Scientist: A lone histidine sits on a loop beside a cluster of phenylalanines at this site. The target is a YchJ-like middle NTF2-like domain-containing protein from unclassified Planctomycetota: MNWPPNEECPCHSGTKYKRCCRPLHRGSAAETPAALMRSRFSAFACGLSRHVMDTTHPDGTAFEADRAAWERSIQTFSDGIEFAGLEILSSDIDGDEGHVSFRAMLLHAGKDASFTEHSRFLKEGGRWLYHSGTIE

The starting binder is this nanobody: QVQLQESGGGLVQPGGSLRLSCTASESIYTFESMGWYRQISGKERELVARINILNDRADYSDSVKGRFTITRDNTKNTVYLQMNSLKRGDTAVYYCNAERISLGVTENIWGQGTQVTVSS

Folding the sequences together gives this model.
């Protein structure tokens, strides 16, 4: 974990890391699904694999039981991708279920690898967790 | 939407060689990995070889290590499976698979399959 606290957050919110995603990376619960999504994006960008894993709902399609293999796959992804931008297109909360639509602006070996996702989040034990998504 | 076009299957004698090709309808750089699975008659589909597009690391099932090689040509959006020293037990339908780059979503794209038959 080496992202400088006074630099702009890797989630591209325009806010300093220490006042944006860093508290969530250090264990604070996200107040909204959108805040969680930003923290997961910046965790991928910073190689903070455990944050990604710990915020993944165990019933979701992204959950992997082999934690060591899962951690290595996230590290490979983090190392191979430039996380050039993030735009939250919409978000909503209905009780313990939330949805976020976002565009991830990614580069792979300098080539466009951007995508748009509509993501589902579930609140359990007072904490939002990423459940699943559909790529558009 | 995204399509994977396989080619190169056929009939070959034991000890022979074949090269399978799988061409994607969009840039290979939109995928995290591409690879080959096979379904031997009466068995579940199993991994044969996979290459991670992000770091070029290839993984092989134990049954094909040393005999099969996966490679890629990024300018043609194509992955190849060079299959050498083929055995009767390699007879199967071979399927191309690609995993799209995403942040936690697993989206797998499958080809239609190509038959490889090893018989004398």
């Amino acid at each position: 974990m080496n992202w400088p606290p006074n630099e702009e957050c890797p989630c591209h919110s325009g806010t300093k890391y220490k006042r944006c995603c860093r508290p969530l990376h250090r264990g604070s619960a996200a107040e909204t699904p959108a805040a969680l999504m930003r923290s997961r994006f910046s965790a991928f960008a910073c190689g903070l694999s455990r944050h990604v894993m710990d915020t993944t709902h165990p019933d979701g399609t992204a959950f992997e039981a082999d934690r060591a293999a899962w951690e290595r796959s996230i590290q490979t992804f983090s190392d191979g991708i430039e996380f050039a931008g993030l735009e939250i297109l919409s978000s909503d909360i209905d009780g313990d279920e939330g949805h976020v639509s976002f565009r991830a602006m990614l580069l792979h070996a300098g080539k466009d690898a951007s995508f748009t996702e509509h993501s589902r989040f579930l609140k359990e034990g007072g904490r939002w967790l990423y459940h699943s998504g559909t790529i558009e | 939407q995204v399509q994977l076009q396989e080619s190169g299957g056929g009939l070959v004698q034991p000890g022979g060689s074949l090269r399978l090709s799988c061409t994607a309808s969009e840039s290979i750089y939109t995928f995290e990995s591409m690879g080959w699975y096979r379904q031997i008659s009466g068995k579940e589909r199993e991994l044969v070889a996979r290459i991670n597009i992000l770091n070029d690391r290839a993984d092989y099932s134990d049954s094909v290590k040393g005999r099969f090689t996966i490679t890629r040509d990024n300018t043609k959006n194509t992955v190849y499976l060079q299959m050498n020293s083929l055995k009767r037990g390699d007879t199967a339908v071979y399927y191309c698979n690609a995993e799209r780059i995403s942040l936690g979503v697993t989206e797998n794209i499958w080809g239609q399959g190509t038959q490889v038959t090893v018989s004398s």

How do they meet?

Colleague: The structures and binding effects are a model's presumably reasonable guesses, not measurements. With each chain numbered sequentially, target H108 hydrogen-bonds to the backbones of binder Y29 and I53. The binder's L54, in CDR2, lies against target T76, F77, I81 and H108, while its L103, in CDR3, sits among target F41, F44, F77, F102 and F115.

Scientist: What happens with F31D and L103R in the binder?

Colleague: Predicted affinity decreases sharply, and no reliable complex emerges. F31, in CDR1, only grazes target H108, whereas L103 is surrounded by aromatic rings. Burying a charge there is probably costly, though the two mutations aren't separated.

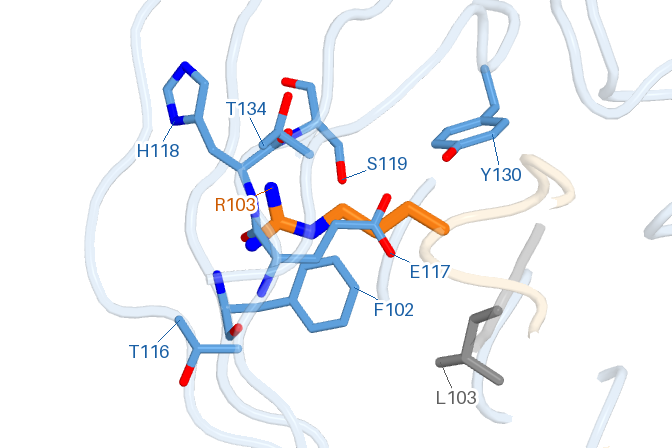
L103R overlaid on the earlier pose near target F102, E117 and Y130, with the old side chain gray, the new one orange and target residues blue. In every panel, a dashed line is a polar contact in that particular model; some don't hold up in repeat predictions, and the text doesn't count them.

Scientist: And L54R with L103K?

Colleague: That design is predicted to bind far more weakly, and can't be placed with confidence. Both leucines rest on largely nonpolar surfaces, which presumably offer a charged group little in exchange for the water it sheds.

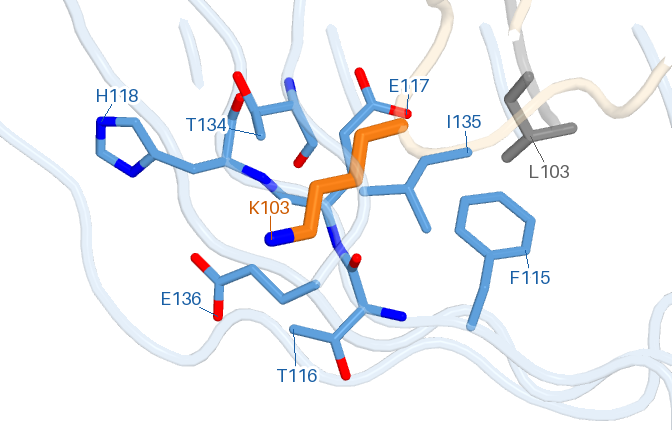
L103K overlaid on the earlier pose, near target F115, E117 and I135.

Scientist: What about E32I with L54F?

Colleague: Predicted affinity is about the same. The phenylalanine keeps leucine's partners and adds target G80, suggesting room for a larger hydrophobic group. However, binder I53 loses its hydrogen bond, and position 32 its faint contact with target S73 and F77. The starting nanobody remains the best design so far.

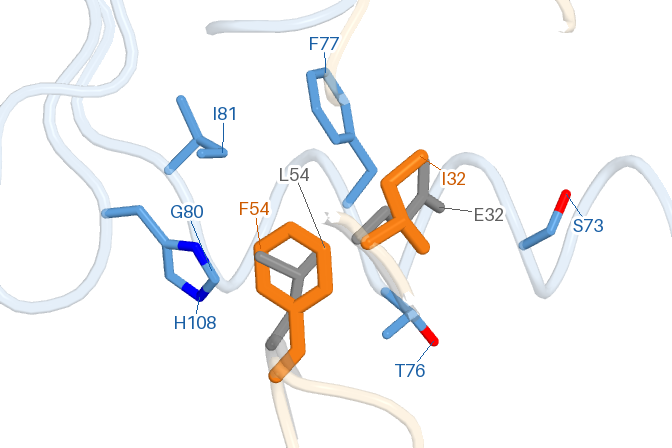
L54F and E32I with target S73, T76, F77, G80, I81 and H108.

Scientist: How does L54V with G104P fare?

Colleague: It is predicted to impair binding greatly. The shorter valine retains only target H108, while the proline in CDR3 meets target F44, A62 and Y130. Contacts shift elsewhere too: the backbone hydrogen bond from binder I53 to H108 disappears, and one from binder F31 appears. The gains apparently don't cover the losses.

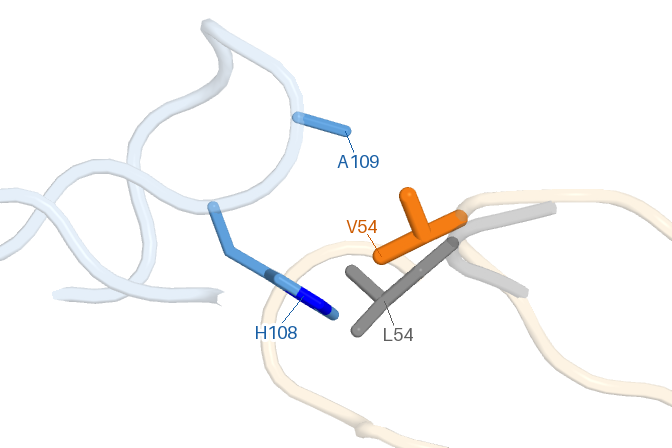
L54V near target H108 and A109, with the old binder overlaid on the new pose.

Scientist: And I53L alone?

Colleague: This one is predicted to bind more tightly and becomes the best design so far. Position 53 keeps its backbone hydrogen bond to target H108 but stops packing against it. In CDR3, I101 gains target A113 and S102 gains target F115, so the benefit may come from the loops settling differently.

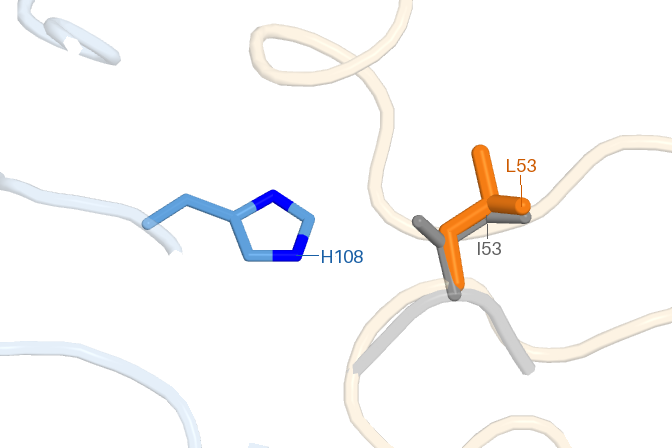
I53L beside target H108.

Scientist: From there, what do R100V and L103Y do?

Colleague: Predicted affinity decreases steeply, leaving no trustworthy pose. R100, in CDR3, only brushes target I135. Tyrosine's bulk and hydroxyl may suit the phenylalanine pocket poorly, but either mutation could contribute.

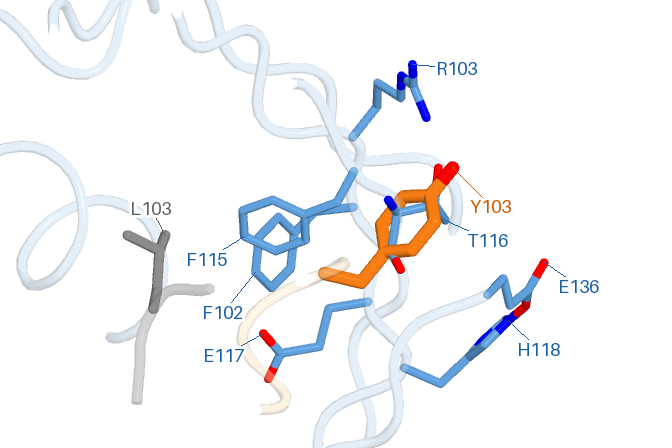
L103Y overlaid on the earlier pose, near target F102, F115 and E117.

Scientist: What about V105I?

Colleague: Predicted binding is essentially unchanged, so valine stays. The larger CDR3 side chain still meets target E117 and G133 but loses I135, and binder S102 loses target F115. Extra bulk seems to buy nothing here.

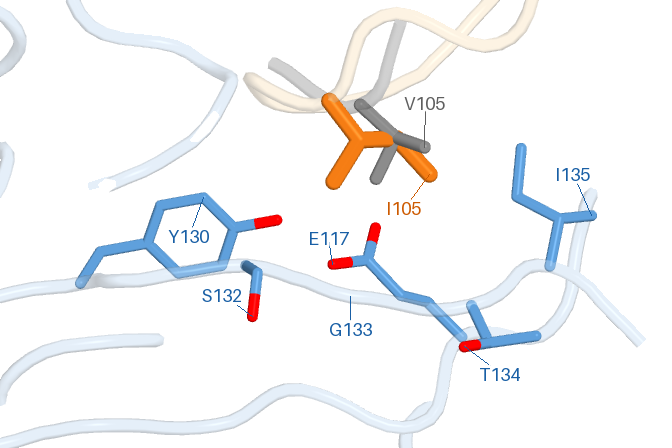
V105I with target E117, G133 and I135.

Scientist: And N52G?

Colleague: Predicted affinity holds level, and the mutation isn't kept. This CDR2 asparagine just skims target T76, and glycine has no lasting contact, so the side chain probably contributes little. Binder I101 also lets go of target A113.

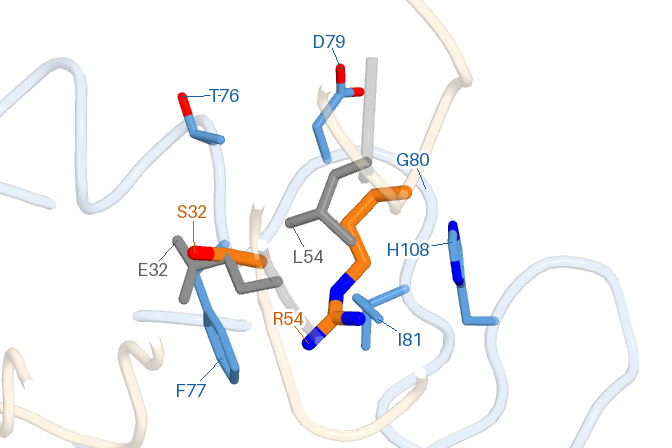
L54R and E32S are the subject of this close-up, with target T76, F77, I81 and H108.

Scientist: How do E32S and L54R compare with that same best design so far?

Colleague: They are predicted to impair binding severely, with no dependable pose. Binder E32 and L54 both lean on target F77 beforehand. Shortening one and charging the other plausibly disrupts that packing.

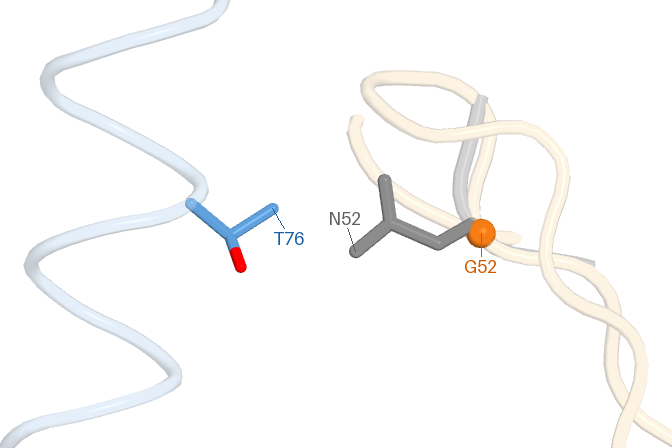
N52G beside target T76.

Scientist: What about T30W with F31Y?

Colleague: The design is predicted to bind much more weakly, and its placement is uncertain. The original CDR1 residues make only glancing contacts, T30 with target D112 and A113, and F31 with target H108. Larger rings might crowd that loop, but the contacts don't explain the loss.

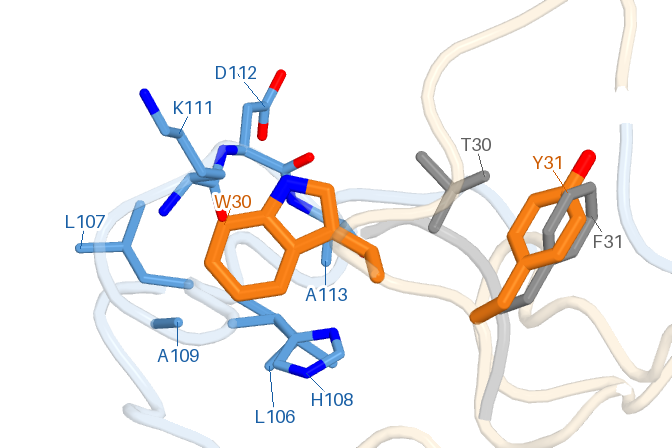
T30W and F31Y overlaid on the earlier pose, near target H108, D112 and A113.

Scientist: And S102T with V105P?

Colleague: Predicted affinity increases, and both mutations carry forward. Proline keeps valine's contacts with target E117, G133 and I135. Threonine keeps target I135 but loses F115, and binder I101 loses target A113. With no new partners, one possibility is that these more constrained residues hold CDR3 in a suitable shape.

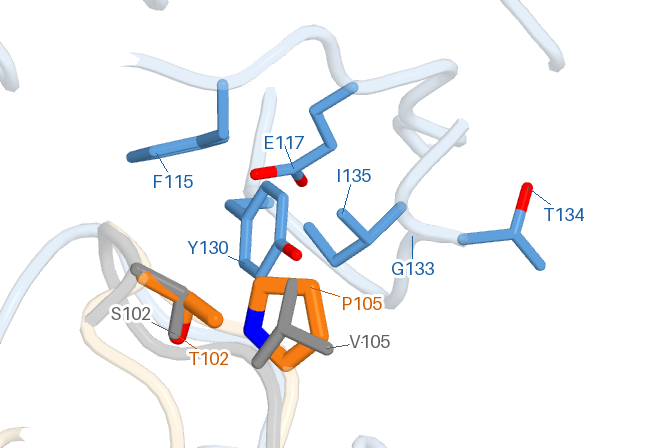
V105P and S102T with target F115, E117, G133 and I135.

Scientist: What do E32Y and L103V do?

Colleague: They are predicted to impair binding heavily. Tyrosine lies against target F77 and hydrogen-bonds to the backbone of target S73, but valine no longer reaches target F41. An underfilled pocket may outweigh the added bond.

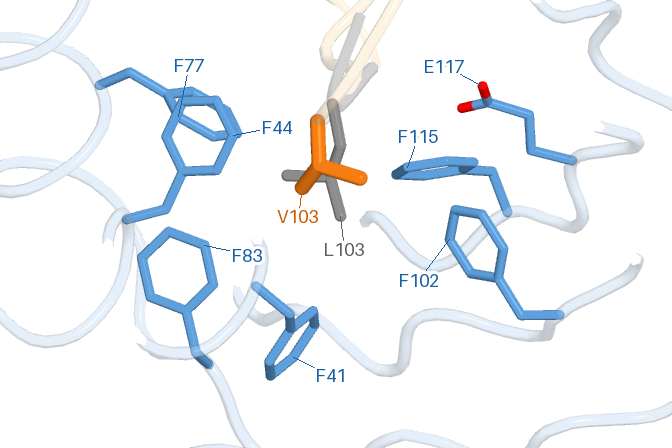
L103V among target F41, F44, F77, F102 and F115.

Scientist: How about T30I with T102S?

Colleague: Predicted affinity hardly moves, so neither is adopted. Position 30 grazes target D112 either way. Serine trades threonine's packing against target I135 for light contacts with target F77, F115 and I135.

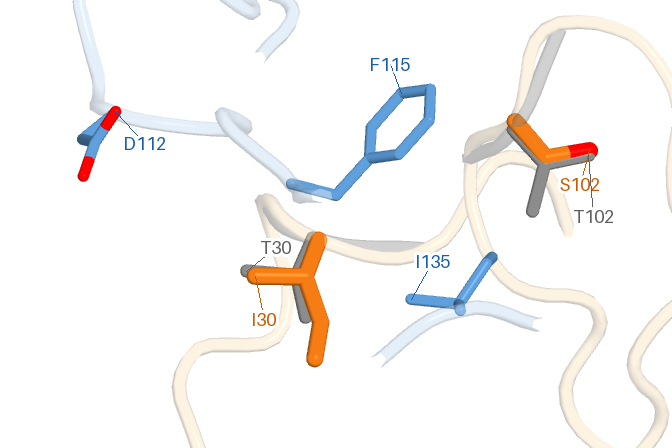
T102S and T30I with target D112, F115 and I135.

Scientist: And L103I with G104S?

Colleague: That design is predicted to bind more weakly. Serine adds a hydrogen bond to target R40 and rests on target Y130, which glycine only brushes, but isoleucine loses target F77. It is leucine's size and branches closer to the backbone, so shape may matter.

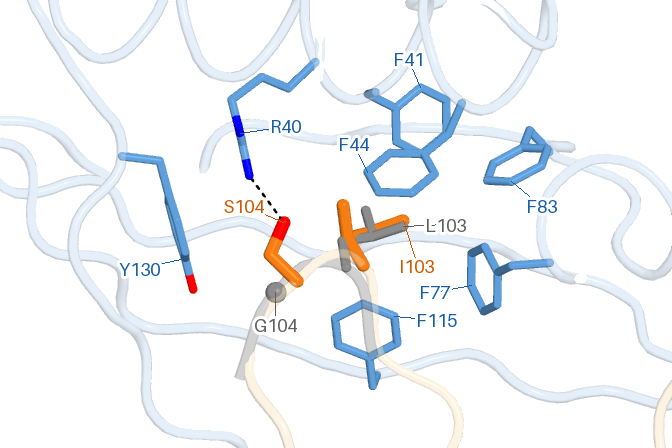
L103I and G104S with target R40, F41, F44, F77 and Y130.

Scientist: What about T30I with E107V?

Colleague: The pair is predicted to improve binding, giving a new best design so far. Valine, in CDR3, settles against target I135, which glutamate scarcely reaches, and binder R100 gains a hydrogen bond to the backbone of target S114. I30 only skims target D112 and A113. A nonpolar partner for I135 is a plausible explanation, though E107V isn't isolated.

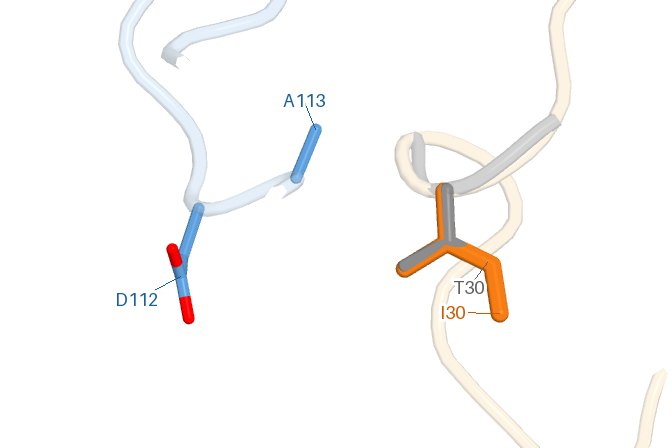
T30I beside target D112 and A113.

Scientist: And L103W?

Colleague: Predicted affinity decreases. Tryptophan keeps leucine's partners, reaches target M37 and hydrogen-bonds to target E117, so the contacts alone don't explain it. The large ring may strain the fit.

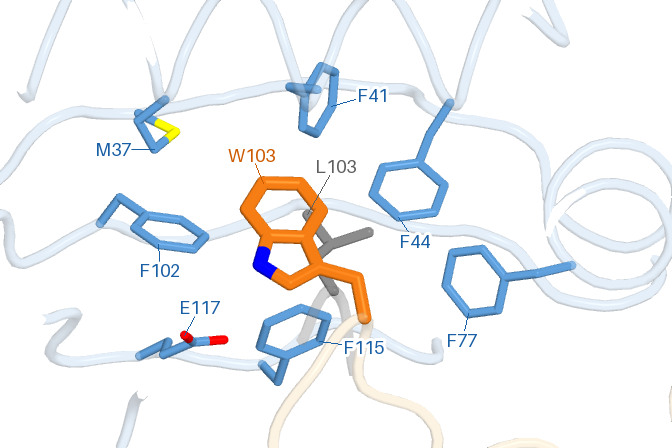
L103W among target M37, F41, F44, F77, F102, F115 and E117.

Scientist: What happens with E32M and L54Q?

Colleague: The design is predicted to bind more weakly. Methionine sits more firmly against target F77 than glutamate does, but glutamine loses target T76 and I81, and binder N55 also loses T76. A polar amide probably suits this patch less well than leucine.

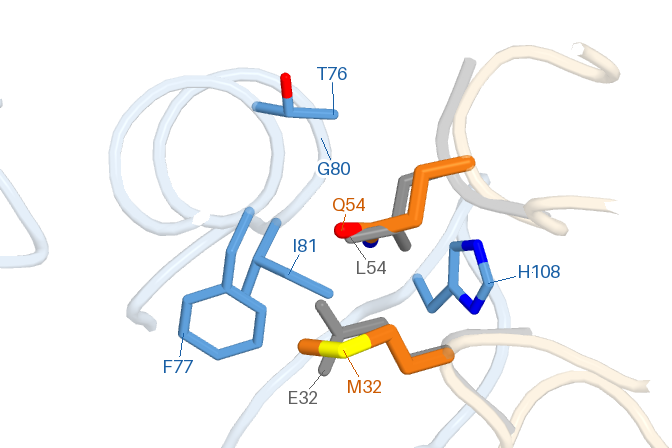
L54Q and E32M with target T76, F77, I81 and H108.

Scientist: Which design is best overall?

Colleague: The one carrying T30I, I53L, S102T, V105P and E107V, with a confidently modelled interface, is predicted to bind far more tightly than the start: QVQLQESGGGLVQPGGSLRLSCTASESIYIFESMGWYRQISGKERELVARINLLNDRADYSDSVKGRFTITRDNTKNTVYLQMNSLKRGDTAVYYCNAERITLGPTVNIWGQGTQVTVSS

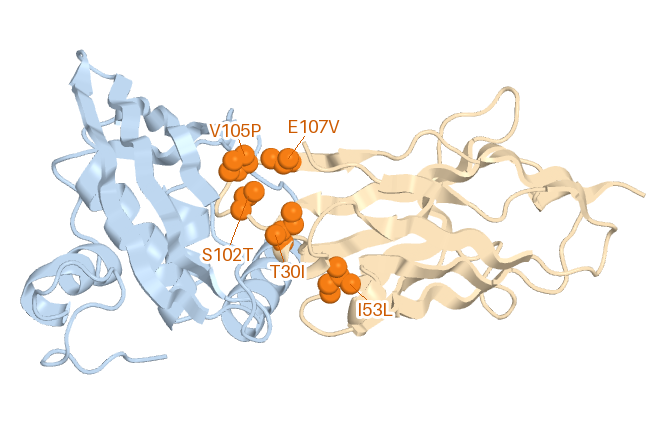
The final complex, with the target pale blue, the binder pale orange and the mutated side chains as orange spheres.

Scientist: So what does this target want from a binder?

Colleague: The predictions favor leucine at binder position 103, inside the phenylalanine pocket, and a sizeable hydrophobic residue at 54, leucine or perhaps phenylalanine, against target T76, F77 and I81. They favor leucine at 53, whose backbone joins that of binder Y29 in hydrogen-bonding to target H108. Around target I135, the preferred combination is binder T102, P105 and V107.

They disfavor charged, smaller, differently branched or aromatic replacements at 103, short or polar ones at 54, and enlarging 30 and 31 together, although most of that evidence comes from paired mutations. Added hydrogen bonds don't appear to make up for a poorer hydrophobic fit.